# Mutating a minibinder against a DUF7770 domain-containing protein

The binding site on this DUF7770 domain-containing protein from leotiomyceta poses a problem of mixed chemistry. Its strands carry basic side chains, while its loops present histidine, tyrosine, glutamate and small polar groups. A binder has to cover the rings while compensating polar atoms for the water they lose.

Target sequence: MNSNYEDDDFNPADLEAPVEYIHICGYKNEKNAGDEDGNPPTNHWATFLQISERESVRLDMAPGYGSDGQRGKINIASKTYVCSHNAIKALTFPLRAQATVRTIIDIINSNGRDRYNFTEEWEGCRFWMSTFISDLEGSGLVAPGSANATWDAVNLYWRYPDGSERREVKHGTFY

Starting binder, 65 residues: QIEYASIDEEQYQELVETLKENGLEEGIELLKPVIGEDEAQDFADENPTEQDFIDFVERLRERQQ

The two are predicted to dock like this:
């Protein structure tokens, strides 16, 4: 993987695995504690590429790199579970065409989505997620309307045990 | 598609009691047979609070319904 990926926990053999479903999962964002900084809380979103009944590859665009922590890297990891039990909100997209994990990584790289900076407040995973699903829809891998569903979901702050409210999606920057 | 793990009320009380009496690390050890070691370790790596743990196991209990 190139220098925009963290792949220490990734099994390279999984590149050739066919992907059956794409799950996106929203979590409580541990780095955003709410109004103490004047910023409302947000969810963090990660992707699970399901490759079997019991396995997935997680893609997690996260800040914390570069001299100011704004550089993002995609944390790619092979998992022995399919999707997160800890997610507050999840969407599942069946694949509409044959694709491997490699196919999806190639789409990310060819569209330059691996080159991403977060905002000064280290926000941007929701915009990245929306962009990623939109690219997959444009490539025919997920159904029409998947990008709109993703956009609608990431524009909400999802609360446990229930409830949601509109939360502006802050844009990182592709370079 | 996904078959999510779930817990009943007795498991929930054991997990919460272990958290309160023995701390977060021991509570997470009890999660491992429920959700698998890989996912339990991922949860641990996010440096959860005790409230985060309680919220997580409440979600597992809700799936039992």

In the starting model, the binder's N-terminal loop and helices 2, 3 and 4 gather around target H85. Helix 3 also faces target R58, K79 and Y81, while helix 4 reaches target K28 and Y160.

All structures here, and all gains, losses and neutral results, are computed rather than measured. Each design is compared with the parent sequence, the best one so far, and its mutations carry forward only if it becomes the new parent.

## D42->I/E46->N

Binder D42, in helix 3, forms salt bridges with target R58 and K79 and a hydrogen bond with Y81. Binder E46 only grazes target E30.

Replacing both brings a large predicted loss. The model cannot place this binder reliably, so its contacts are unknown. Removing a carboxylate from beside basic residues is a plausible cause, although neither mutation is tested alone.

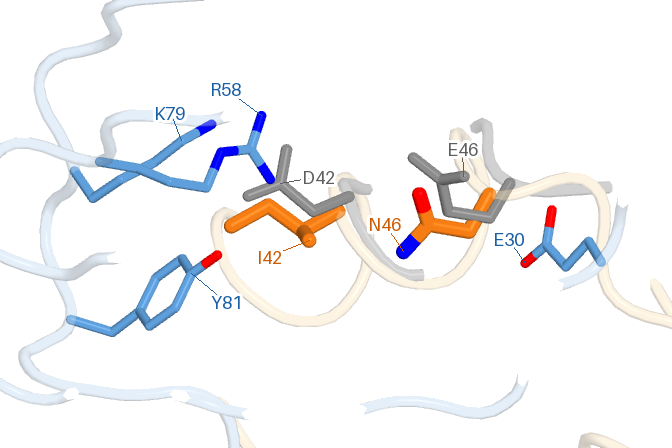
D42->I/E46->N laid onto the parent's pose near target E30, R58, K79 and Y81, with old side chains gray, new ones orange and target residues blue. Throughout, dashed lines are the polar contacts of just the one model drawn; only those that persist from model to model count as bonds in the text.

## E46->M/D55->N/V57->I

Binder E46 sits at the edge of target E30. In helix 4, D55 rests against target Y160, and V57 has no consistent target partner.

This design is predicted to bind better and becomes the parent sequence. M46 lies against target Y27, and N55 keeps the Y160 contact while adding a backbone hydrogen bond, though binder R59 leaves target I88. Methionine may suit an aromatic neighbor better than glutamate suits an acidic one, but the credit cannot be divided among the mutations.

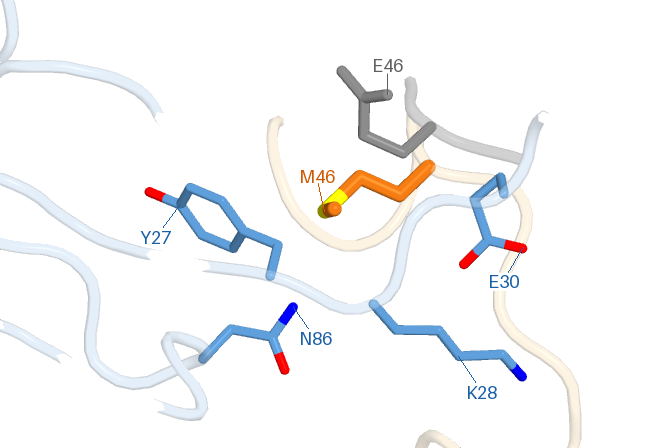
E46->M with target Y27, K28, E30 and N86.

## E39->L

Binder E39, in helix 3, nestles against target Y81, S84 and H85, hydrogen bonding to both the backbone and side chain of H85.

With leucine, predicted binding is much weaker. L39 touches the same residues without the hydrogen bonds, and binder A5 and I35 lose their packing with H85. New contacts from binder E3 to target E53 and R54 do not compensate. Covering this loop without satisfying its polar groups appears costly.

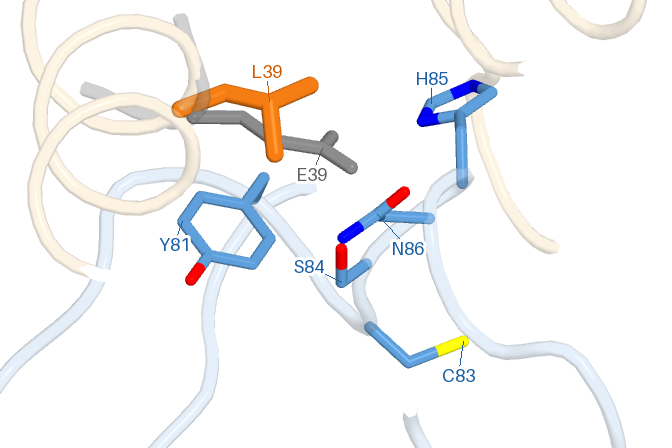
E39->L with target Y81, S84 and H85.

## N55->L/E58->Y/R59->F

All three helix 4 residues contact target Y160, and binder R59 also hydrogen bonds to target N86.

The predicted effect is strongly negative, and no dependable pose emerges. Hydrophobic and aromatic groups can pair well with tyrosine, but here they may crowd the site or sacrifice useful hydrogen bonds.

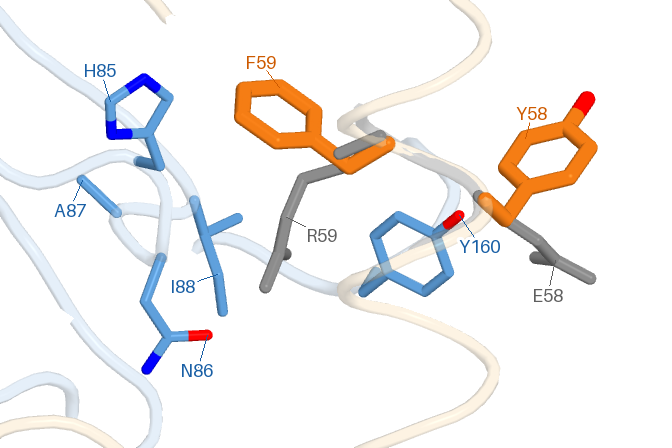
E58->Y/R59->F laid onto the parent's pose near target N86, I88 and Y160.

## E39->D/F56->Y

Binder E39 hydrogen bonds to target H85, while F56 in helix 4 presses against target H85 and N86.

The pair is predicted to bind far worse, with no trustworthy arrangement to inspect. Both mutations look conservative, yet a shorter acid and an added hydroxyl could each upset a close fit.

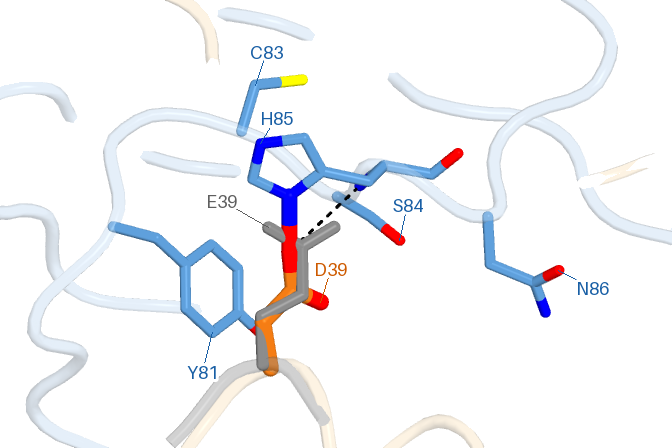
E39->D with target Y81, H85 and N86.

## D52->Q/E58->R/R63->Y

In helix 4, binder D52 forms a salt bridge with target K28, close to the like-charged E30. Binder E58 hydrogen bonds to target Y160, and R63 leans on target H85.

A large predicted loss follows. Q52 and R58 find no lasting partners, Y63 only skims H85, and binder D38 loses its packing with target K79. Giving up the salt bridge and hydrogen bond probably contributes.

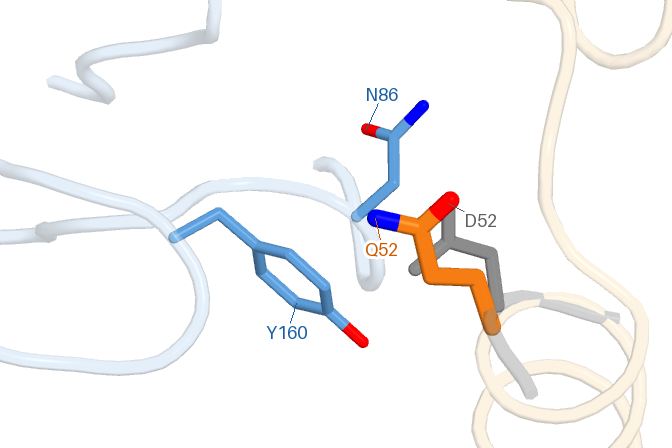
D52->Q, with the parent laid onto the new pose and target N86 and Y160 drawn.

## F43->Y

Binder F43, in helix 3, lies against target N86.

The predicted effect is positive, and Y43 joins the parent sequence. The ring still meets N86, while binder D52 gains packing with target K28. A hydroxyl may suit these polar surroundings, but no new hydrogen bond appears to explain the gain.

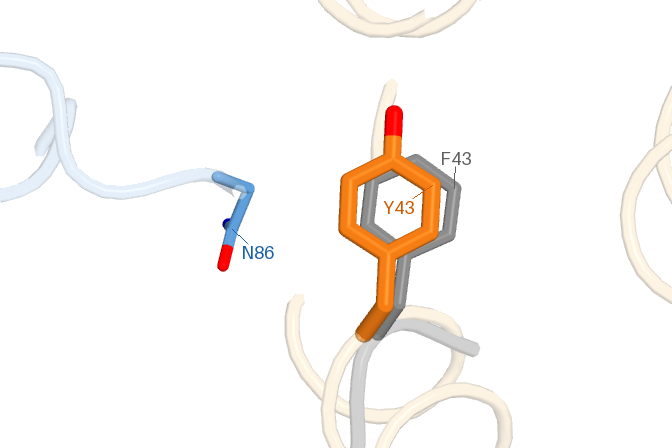
F43->Y with target N86.

## I2->Y

Binder I2, in the N-terminal loop, touches target H23 and V82.

Predicted binding is essentially unchanged, so isoleucine stays. Y2 retains only the V82 contact, which suggests some latitude at this end of the binder.

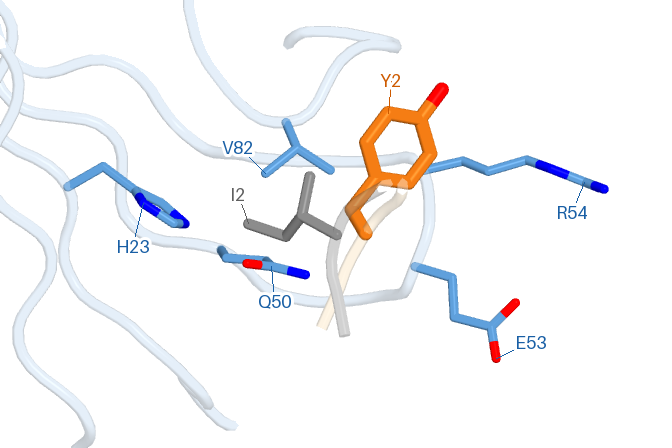
I2->Y with target H23, E53 and V82.

## A5->V/F56->I/L60->V

All three binder residues touch target H85. A5 also hydrogen bonds to it through the backbone, and F56 reaches target N86.

Predicted binding falls sharply. I56 and V60 keep their partners, but V5 disengages and binder E58 loses its hydrogen bond to target Y160. Each new side chain branches close to the backbone, which might distort the fit around H85.

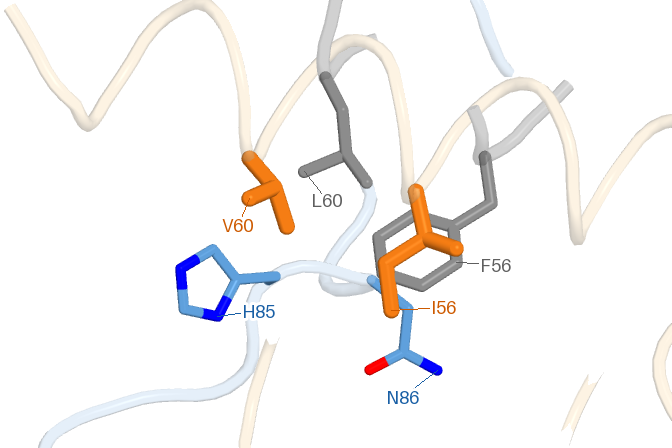
F56->I/L60->V with target H85 and N86.

## E58->T

The side chain of binder E58 hydrogen bonds to target Y160.

The predicted effect is neutral, and the parent sequence stands. T58 rests against Y160 without that bond, so packing may be an adequate substitute here.

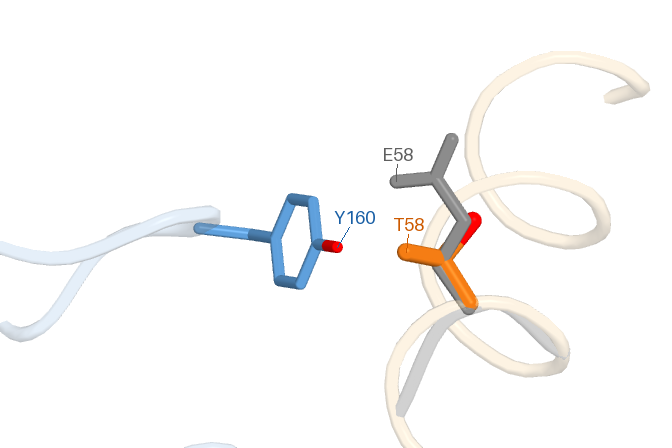
E58->T with target Y160.

## E39->R/D42->S/Y43->F

Along helix 3, binder E39 bonds to target H85, D42 pairs with target R58 and K79, and Y43 meets target N86.

This combination is predicted to bind much worse, and its placement is uncertain. Besides undoing the earlier tyrosine gain, it strips acids and adds a positive charge near a basic patch, probably a poor electrostatic match.

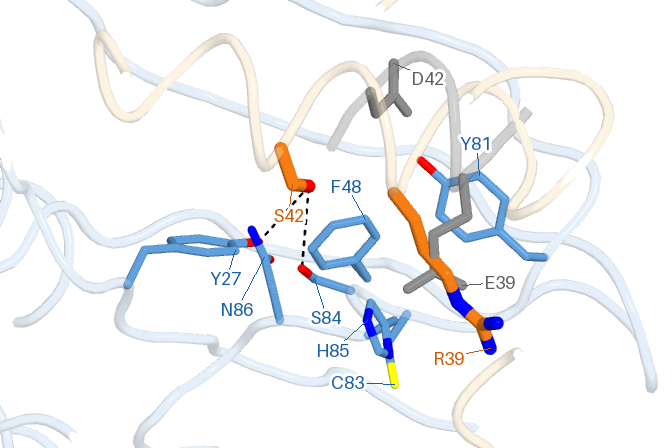
E39->R/D42->S with target Y27, F48, Y81 and H85.

## E39->W/F56->Y

Binder E39 and F56 both sit against target H85, with the glutamate supplying hydrogen bonds.

The result is a large predicted loss. W39 spreads over target Y81, S84, H85 and N86. Y56 gains a hydrogen bond to H85 but leaves N86, and binder A5 loses its packing with H85. The new contacts apparently cannot replace the original polar fit.

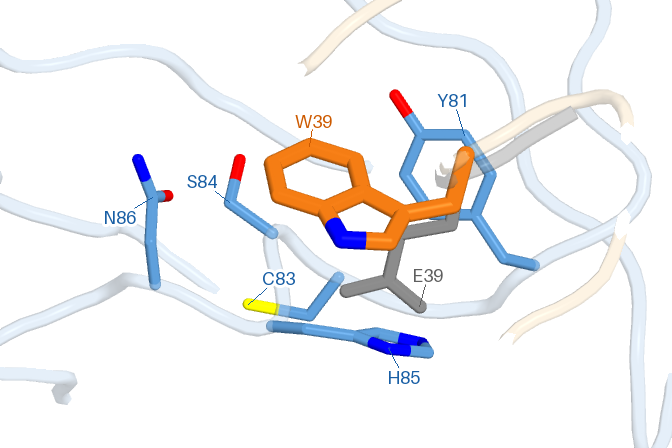
E39->W with target Y81, S84, H85 and N86.

## D52->R

Binder D52 lies against target K28 and forms a salt bridge with it.

Reversing the charge makes predicted binding far weaker. R52 forms a salt bridge with target E30 but remains beside the positive K28. Losing the attraction to lysine and adding repulsion likely outweighs the new pairing.

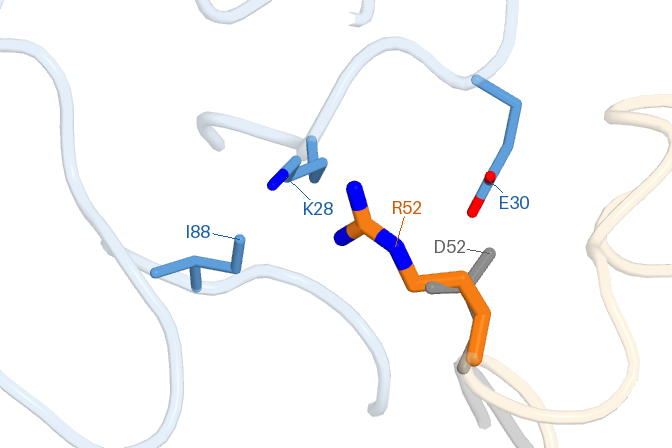
D52->R with target K28, E30 and I88.

## Q1->Y/I35->L/E39->D

Binder Q1 brushes target Y21, I35 in helix 2 touches target H85, and E39 spans target Y81, S84 and H85.

Together the mutations have a strongly negative predicted effect. Y1 settles against Y21, L35 still meets H85, and D39 preserves the hydrogen bonds. However, D39 loses packing with S84 and H85, and binder L60 also leaves H85. Glutamate's length may matter as well as its charge, though aspartate is not tested alone.

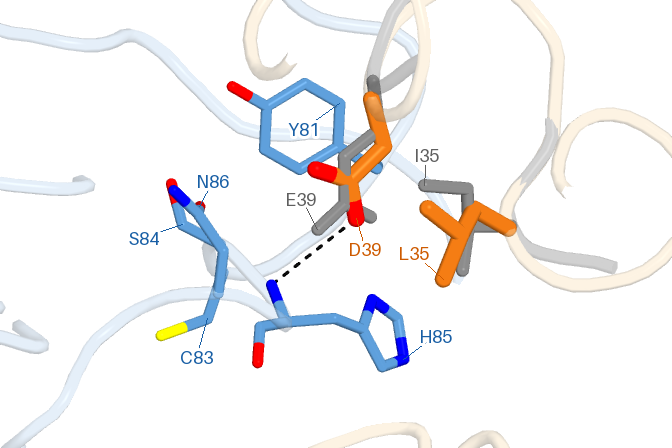
I35->L/E39->D with target Y81, S84 and H85.

## D52->S

Serine replaces binder D52, the salt-bridge partner of target K28.

This design is predicted to bind worse. S52 hydrogen bonds to target E30 instead, and binder R59 shifts its hydrogen bonding from target A87 to N86. The loss is milder than with arginine, consistent with removing an attraction without adding repulsion.

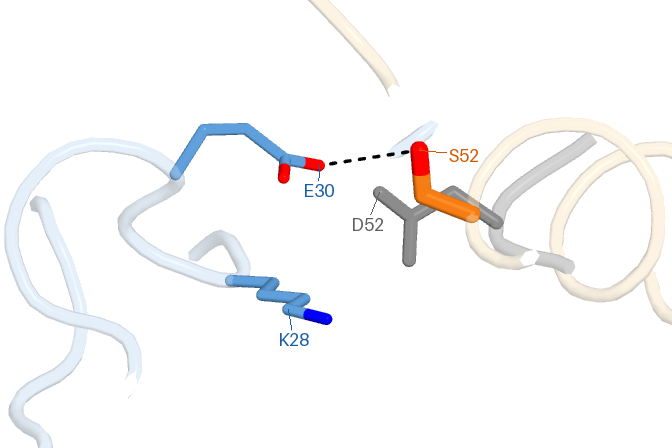
D52->S with target K28 and E30.

## D38->Y/T49->S

Binder D38, in helix 3, forms a salt bridge with target K79, hydrogen bonds to T80 and touches Y81. Binder T49, in a loop, scarcely reaches target K28.

The predicted loss is large, and the model settles on no reliable pose. D38->Y is the likelier cause, since a bulky neutral ring would struggle to reproduce the small acid's network.

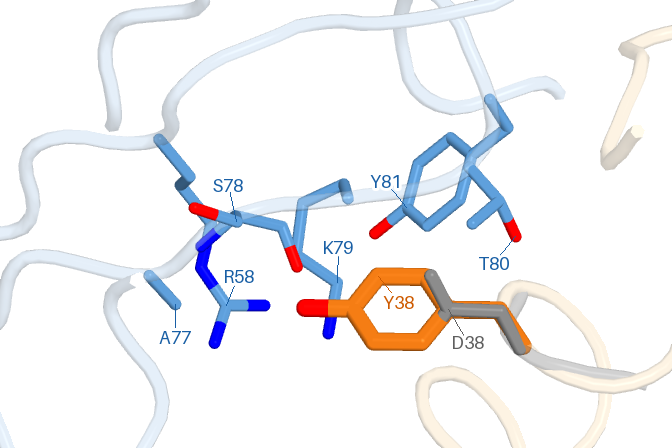
D38->Y laid onto the parent's pose near target R58, K79, T80 and Y81.

## Y4->W/R59->M

Binder Y4, in the N-terminal loop, touches target H85. Binder R59 hydrogen bonds to the backbone of target A87 and lies along Y160.

Predicted binding is stronger, and both mutations enter the parent sequence. W4 covers target S84 as well as H85, and M59 contacts target N86 and Y160. Binder E58 gains packing with Y160, and binder E62 gains a hydrogen bond to it. The broader ring and flexible methionine may improve the fit, though their separate shares are unknown.

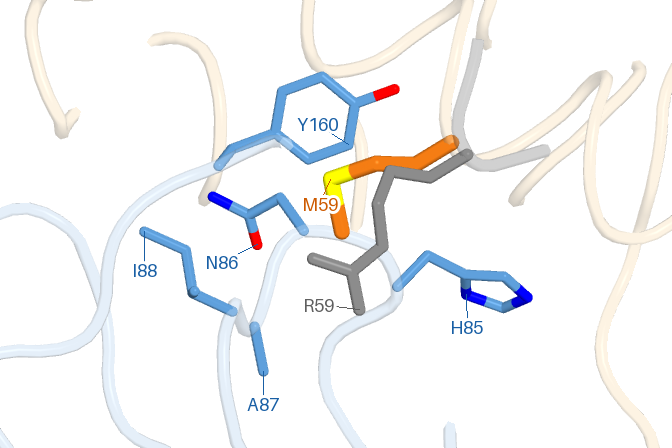
R59->M with target N86, A87 and Y160.

## E62->Y

Binder E62, near the end of helix 4, hydrogen bonds to target Y160.

Tyrosine brings a steep predicted loss. Y62 makes no persistent contact, and binder D42, Y43 and M46 lose packing with target Y81, N86 and Y27, respectively. These changes on helix 3 suggest that the whole binder sits differently.

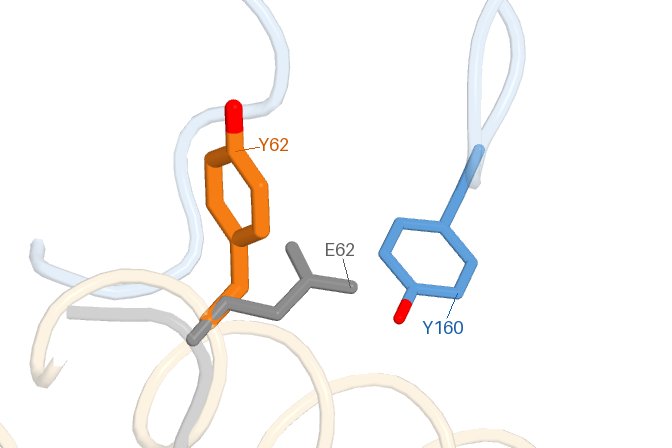
E62->Y with target Y160.

## What this target wants from a binder

The best design carries Y4->W/F43->Y/E46->M/D55->N/V57->I/R59->M. It is predicted to bind far better than the start, with a confidently modelled interface.

Final sequence: QIEWASIDEEQYQELVETLKENGLEEGIELLKPVIGEDEAQDYADMNPTEQDFINFIEMLRERQQ

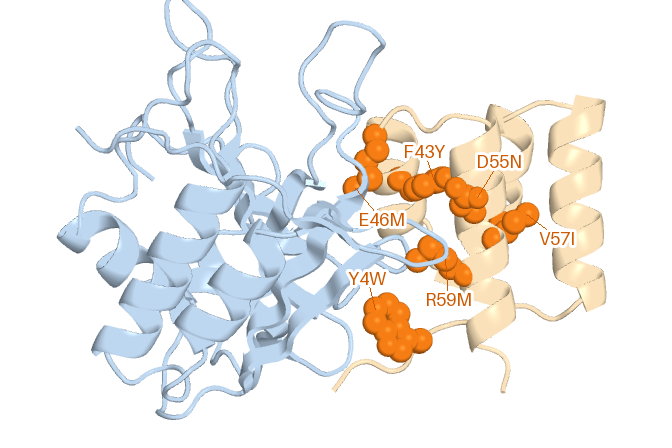
The final complex, with the target pale blue, the binder pale orange and side chains that differ from the start as orange spheres.

The predictions favor a binder that encloses target H85 while satisfying its polar groups. Binder E39 supplies hydrogen bonds and reach, with W4, A5, I35, F56 and L60 packed around the histidine. Acids are also favored at binder D52, opposite target K28, and at E62, beside target Y160. Binder D38 and D42 appear to suit the basic patch at target R58 and K79, though that evidence comes from combined mutations.

Around this core, the predictions favor tyrosine at binder position 43, the only gain traced to a single mutation. Tryptophan at 4, methionines at 46 and 59, asparagine at 55 and isoleucine at 57 are supported only within their groups. Positions 2 and 58 show some tolerance.

The computed results argue against trading paired acids for hydrophobic or basic residues, shortening E39, or reshaping several contacts around target H85 at once. They favor added packing where the existing salt bridges and the hydrogen bonds to H85 stay intact.